Q: The target is the ribonuclease P protein component from a Patescibacteria bacterium: MLPQENRLRQDRDFKRVHRQGRFAGFGFLSLKKVPNQLPDSRLAFLVGLKVSKKAVLRNQVKRRLREATRKHLRELKSGFDVVVFVRPEIAEKSYQDIEECLMRLFAKAQLIKSNNGEKSENY

The starting nanobody, numbered sequentially along its chain: QVQLQESGGGLVQAGGSLRLSCAASERIDESLVVGWFRQGPGKEREFAAAIISFGGITYYADSVKGRFTISRDNDKNTVYLQMNSLKPDDTAVYYCAAQDYGGLPPVGDPSEYDYWGQGTQVTVSS

A: Every structure and binding effect described here is computed, not measured.

Q: Would changing the binder's glycine 103 to tyrosine, in CDR3, make a stronger or a weaker candidate?

A: Much weaker, the prediction suggests. Gly103 hydrogen-bonds through its backbone to the target's Lys32, whereas the tyrosine variant has no reliable binding pose. A bulky ring may not fit where the backbone comes so close.

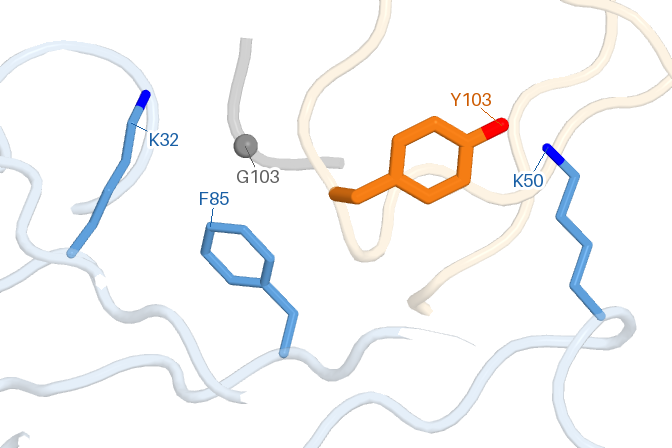
Glycine 103 to tyrosine, overlaid on the parent's pose near Lys32, Lys50 and Phe85, with the old side chain gray, the new one orange and target residues blue. The close-ups each come from a single predicted structure, whose polar contacts are dashed; the text counts only contacts that most of the models share.

Q: What does isoleucine 52 to glutamate, in CDR2, do to binding?

A: Decline, and a steep one, as modelled. Ile52 only grazes the target's His18, yet with glutamate the complex becomes uncertain. Isoleucine's shape may help support the binder's own loop.

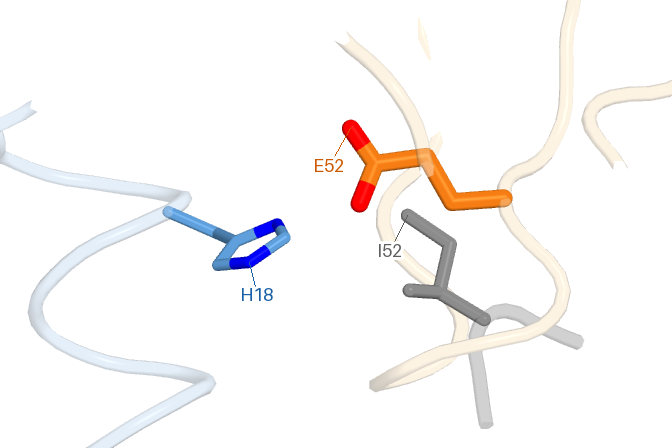
Isoleucine 52 to glutamate, beside the target's His18.

Q: Which way does affinity move with glycine 55 to phenylalanine, also in CDR2?

A: Sharply downward, in the prediction. Gly55 lightly brushes the target's Asp11, Phe14 and Lys15, and no convincing pose emerges with phenylalanine. There may be little room against that helix.

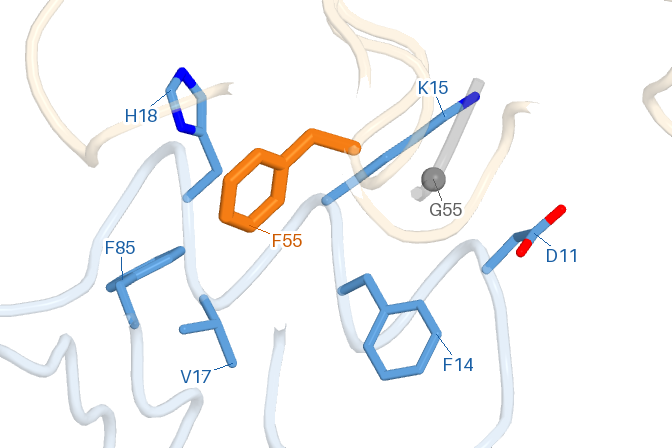
Glycine 55 to phenylalanine, near the target's Asp11, Phe14 and Lys15.

Q: With tyrosine 101 to serine, in CDR3, is the candidate a stronger or a weaker binder than the parent sequence?

A: A far weaker one, computationally. Tyr101 hydrogen-bonds to the target's His18 and rests against His18, Leu46 and Phe85. The serine variant cannot be placed reliably, plausibly because serine keeps a hydroxyl but lacks the ring's reach and surface.

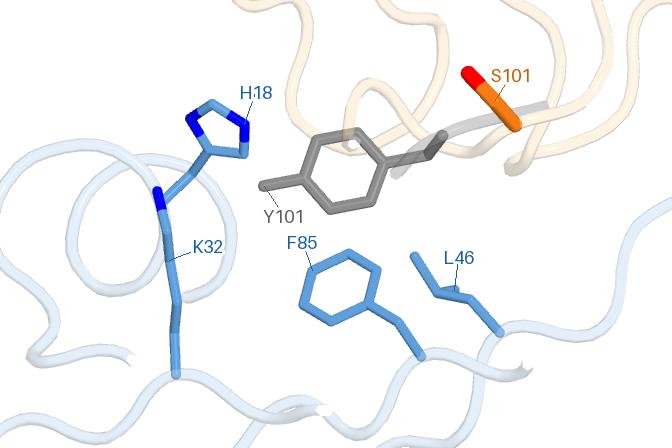
Tyrosine 101 to serine, among the target's His18, Leu46 and Phe85.

Q: I need a binder at least as good as the parent sequence. Does aspartate 100 to leucine, in CDR3, clear that bar?

A: No, it is predicted to fall far short. Asp100 lies against the target's Gly48 and Lys50 and hydrogen-bonds to the backbone of Leu49 and Lys50. Leucine's side chain cannot form such bonds, which may explain why no dependable pose remains.

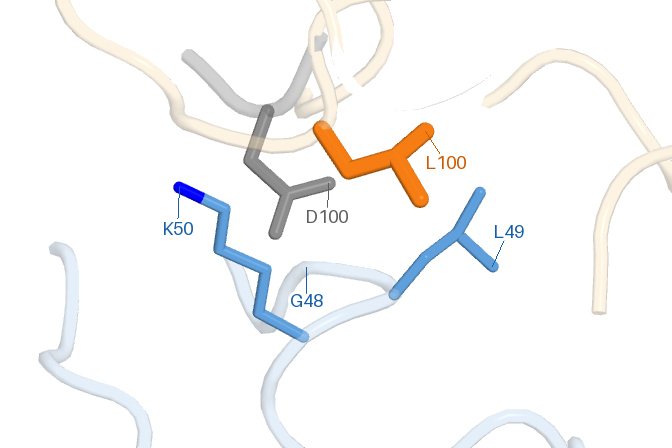
Aspartate 100 to leucine, overlaid on the parent's pose by the target's Gly48, Leu49 and Lys50.

Q: Would leucine 32 to tyrosine, in CDR1, together with tyrosine 101 to tryptophan, bind more weakly or more strongly?

A: Much more weakly, the model suggests. In the parent, Leu32 meets the target's Leu49, and Tyr101 engages its His18, Leu46 and Phe85. With both enlarged, the pose is uncertain. Crowding is possible, but neither substitution can be singled out.

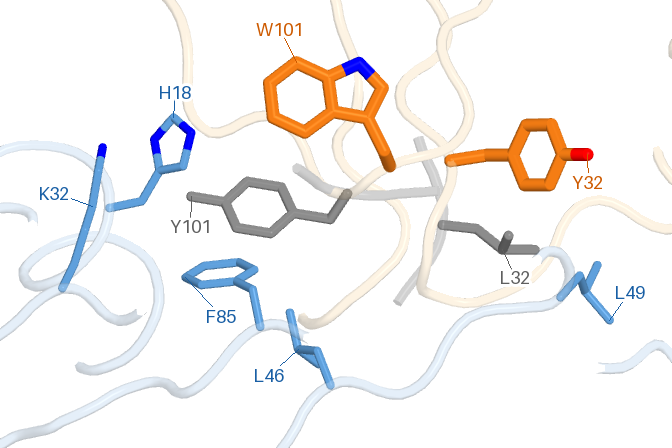
Leucine 32 to tyrosine and tyrosine 101 to tryptophan, near the target's His18, Leu46, Leu49 and Phe85.

Q: Do aspartate 100 to lysine and tyrosine 115 to threonine, both in CDR3, make a stronger or a weaker candidate?

A: Far weaker, it seems from the prediction, with no trustworthy pose. Tyr115 only skims the target's Lys50. Lysine at 100 removes a hydrogen-bond acceptor and brings positive charge near Lys50, so it is a plausible cause, though the effects are not separated.

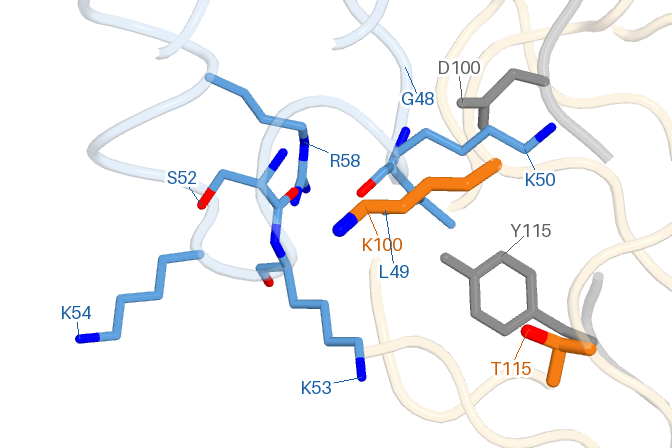
Aspartate 100 to lysine and tyrosine 115 to threonine, overlaid on the parent's pose near the target's Leu49, Lys50 and Lys53.

Q: What verdict describes the effect of glycine 55 to arginine?

A: Decline, predicted to be large. Arginine could in principle pair with the target's Asp11, which Gly55 brushes, but no reliable complex appears. With phenylalanine also faring badly, this position probably needs glycine's small size or backbone freedom.

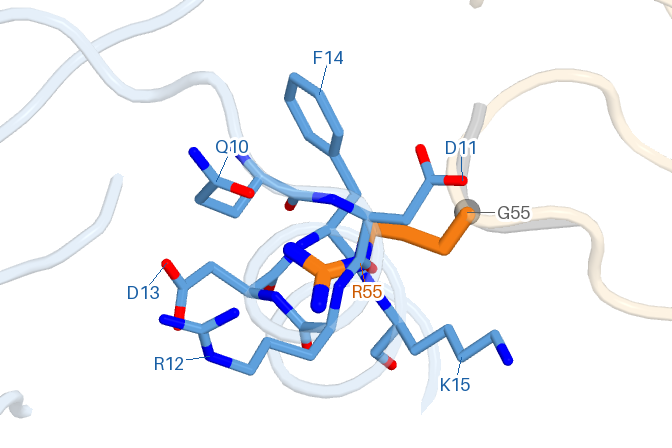
Glycine 55 to arginine, overlaid on the parent's pose near the target's Asp11, Phe14 and Lys15.

Q: Where does affinity go with glutamate 26 to aspartate plus aspartate 29 to histidine, in CDR1?

A: Downward in the model, though less steeply. Glu26 grazes the target's Leu49 and Lys53, and Asp29 its Lys62; the variant's pose is uncertain. Shortening one acid and removing another could weaken attraction to this basic patch. None of the substitutions so far is kept.

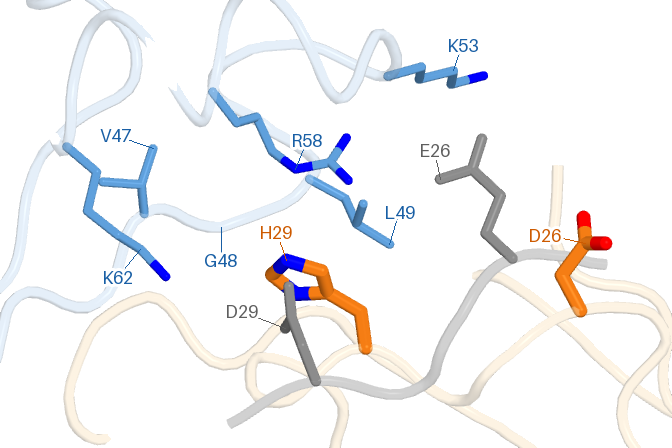
Glutamate 26 to aspartate and aspartate 29 to histidine, near the target's Lys53, Arg58 and Lys62.

Q: Is the candidate with glycine 108 to proline, in CDR3, stronger or weaker than the parent sequence?

A: Much stronger, as predicted, and it becomes the parent sequence. Neither residue at 108 makes lasting contact with the target. Elsewhere, the binder's Pro105 now rests on the target's His18, while Glu30 loses its salt bridge to the target's Lys62 and Leu104 leaves the target's Lys32. These shifts hardly explain the gain; proline may stiffen the loop in a useful shape.

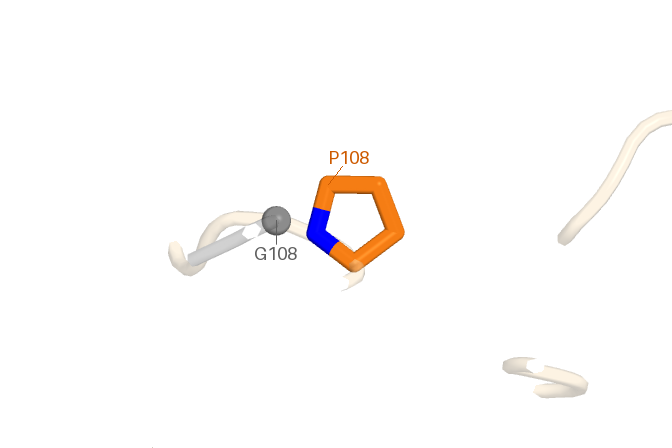
Glycine 108 to proline, with no target residue near enough to show.

Q: Does phenylalanine 54 to isoleucine, in CDR2, with glycine 102 to proline, in CDR3, at least match the new parent?

A: Yes, it is predicted to surpass it, and both substitutions carry forward. Phe54 sits against the target's Phe14 and Val83, while Ile54 meets Phe14 and Leu46, still a hydrophobic match. Pro102, like glycine, just brushes the target's Phe23 and Phe85. Either substitution could be responsible.

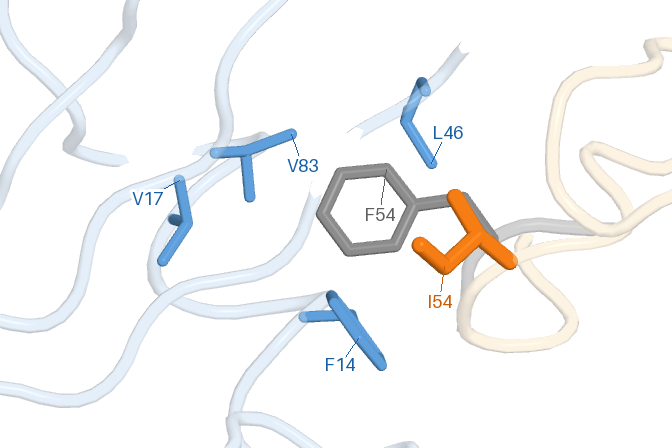
Phenylalanine 54 to isoleucine, among the target's Phe14, Leu46 and Val83.

Q: Would isoleucine 52 to leucine bind more weakly or more strongly?

A: Far more weakly, by the calculation, even though leucine presses on the target's His18, which isoleucine only grazes. The contacts do not explain this. Together with the glutamate result, it suggests that isoleucine's particular branching matters.

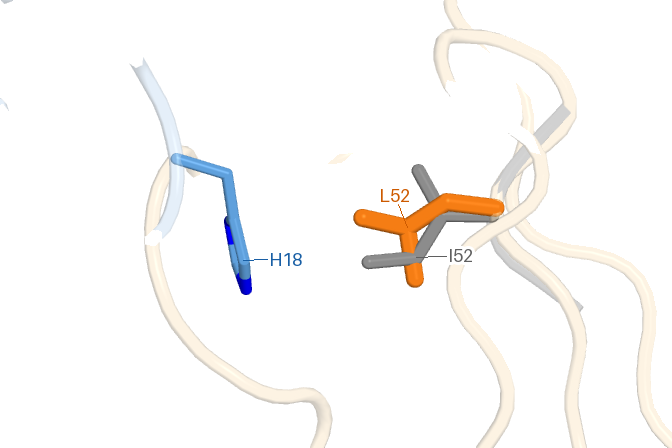
Isoleucine 52 to leucine, beside the target's His18.

Q: Does tyrosine 115 to phenylalanine make a stronger or a weaker candidate?

A: Neither; it seems equivalent in the model, so tyrosine stays. In this parent, Tyr115 lies against the target's Leu49. Phenylalanine keeps that contact and adds the target's Lys53, suggesting the hydroxyl is dispensable.

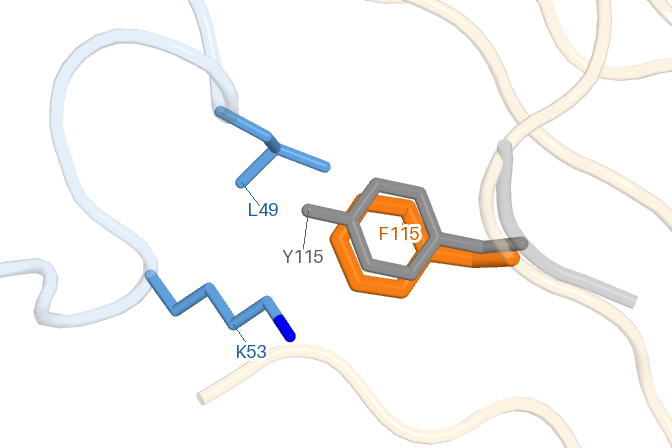
Tyrosine 115 to phenylalanine, by the target's Leu49 and Lys53.

Q: What follows from tyrosine 101 to glutamine?

A: Decline, a large one in the prediction, with no credible pose. Glutamine can form hydrogen bonds, but it presumably cannot replace the ring nestled among the target's His18, Leu46 and Phe85.

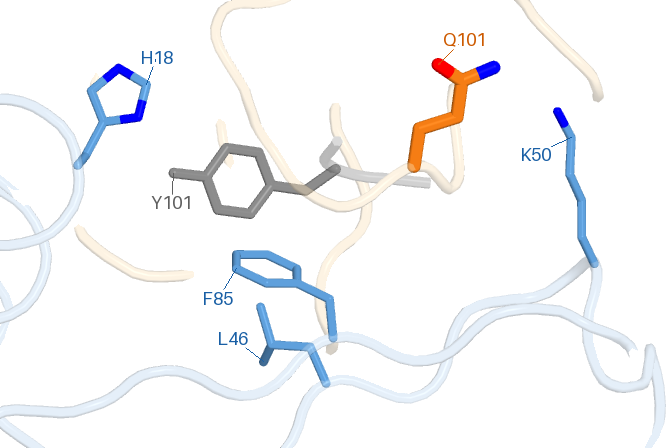
Tyrosine 101 to glutamine, overlaid on the parent's pose near the target's His18, Leu46 and Phe85.

Q: Which direction does affinity take with proline 102 to tyrosine?

A: Upward, as computed, and this candidate becomes the parent sequence. Pro102 brushes the target's Phe23 and Phe85, and tyrosine also reaches Lys50 and Val86. All these contacts are light, so broader coverage is only a tentative explanation.

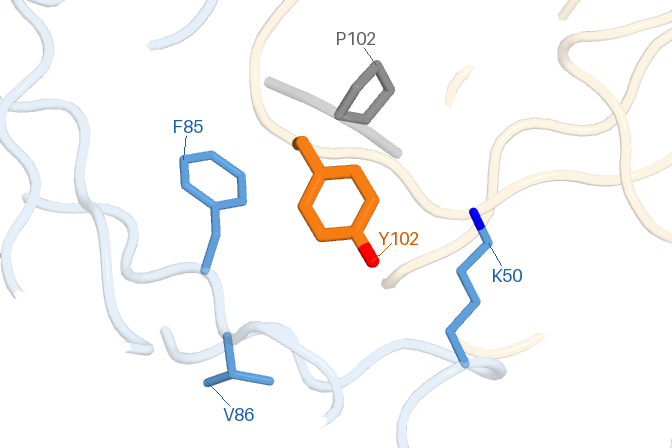
Proline 102 to tyrosine, near the target's Lys50, Phe85 and Val86.

Q: Is serine 31 to glycine, in CDR1, a stronger or a weaker binder than that parent?

A: Neither; it is predicted to bind about equally, and serine stays. Ser31 hydrogen-bonds to the backbone of the target's Val47, whereas glycine merely grazes Leu46. The binder's Asp29 also loses a salt bridge to the target's Lys62, so neither bond appears essential.

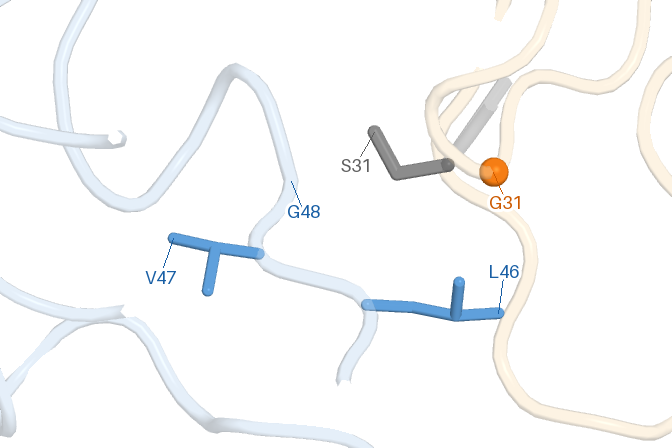
Serine 31 to glycine, by the target's Leu46, Val47 and Gly48.

Q: Does aspartate 29 to asparagine with tyrosine 101 to glutamate hold up against the parent sequence?

A: No, it is expected to fall far short, and its pose is unreliable. Asparagine lacks the charge behind Asp29's salt bridges to the target's Arg58 and Lys62, and glutamate lacks the ring that meets its His18, Leu46 and Phe85. Earlier results make losing Tyr101 a sufficient explanation, leaving asparagine's share unknown.

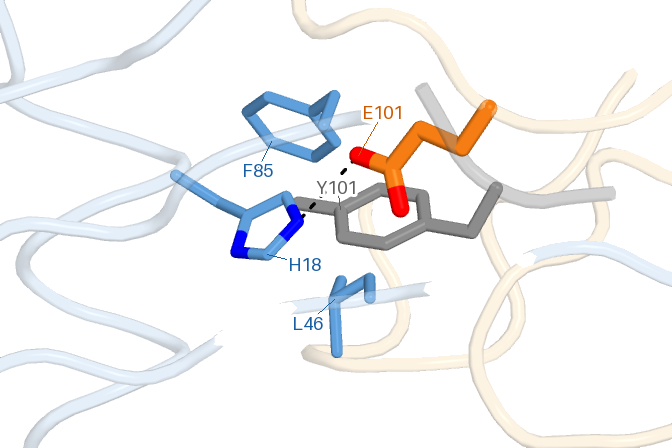
Tyrosine 101 to glutamate, among the target's His18, Leu46 and Phe85.

Q: Would glycine 103 to tryptophan with proline 105 to threonine, both in CDR3, bind more weakly or more strongly?

A: Much more weakly, the prediction indicates. Tryptophan lies against the target's Phe23, Lys32 and Phe85, but Gly103's backbone hydrogen bond to Lys32 is gone. Thr105 loses proline's contact with the target's His18, and Leu104 comes away from the target's Phe23. Bulk at 103 may displace the loop, consistent with the tyrosine result, though threonine could contribute.

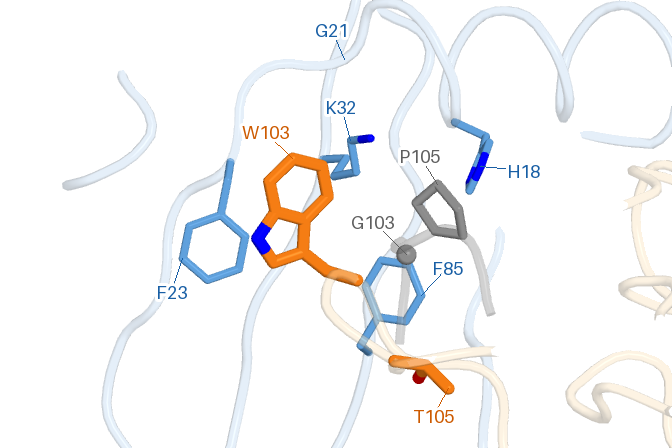
Glycine 103 to tryptophan and proline 105 to threonine, near the target's His18, Phe23, Lys32 and Phe85.

Q: Which design comes out best overall?

A: The one carrying phenylalanine 54 to isoleucine, glycine 102 to tyrosine and glycine 108 to proline. It is predicted to bind far better than the starting nanobody, with a confidently modelled interface.

Its sequence is: QVQLQESGGGLVQAGGSLRLSCAASERIDESLVVGWFRQGPGKEREFAAAIISIGGITYYADSVKGRFTISRDNDKNTVYLQMNSLKPDDTAVYYCAAQDYYGLPPVPDPSEYDYWGQGTQVTVSS

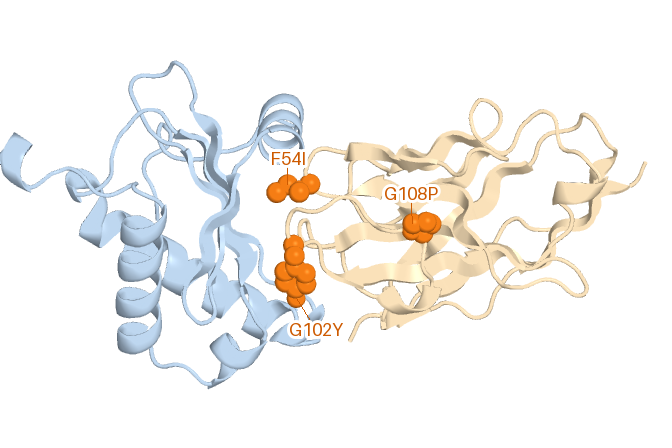
The final complex, with the target pale blue, the binder pale orange and side chains that differ from the start as orange spheres.

Q: What does this target want from a binder?

A: The predictions favor a CDR3 anchored by Tyr101, whose ring and hydroxyl suit the target's His18, Leu46 and Phe85, and by Asp100, which bonds to the target's backbone at Leu49 and Lys50. They also favor glycine at 103 beside the target's Lys32, tyrosine at 102, and proline at 108, away from the interface.

In CDR2 they favor Ile52, Gly55 and a hydrophobic residue at 54 against the target's Phe14. Around the target's Leu49, the best design places Val2, Leu32 and a ring at 115, where tyrosine or phenylalanine serves. Its acidic Glu26, Asp29 and Asp114 pair with the target's Arg58, Lys62 and Lys50, though their individual worth is unproven.

The predictions argue against bulk at 55 or 103, against replacing Ile52, Asp100 or Tyr101, and against assuming that an added contact means tighter binding.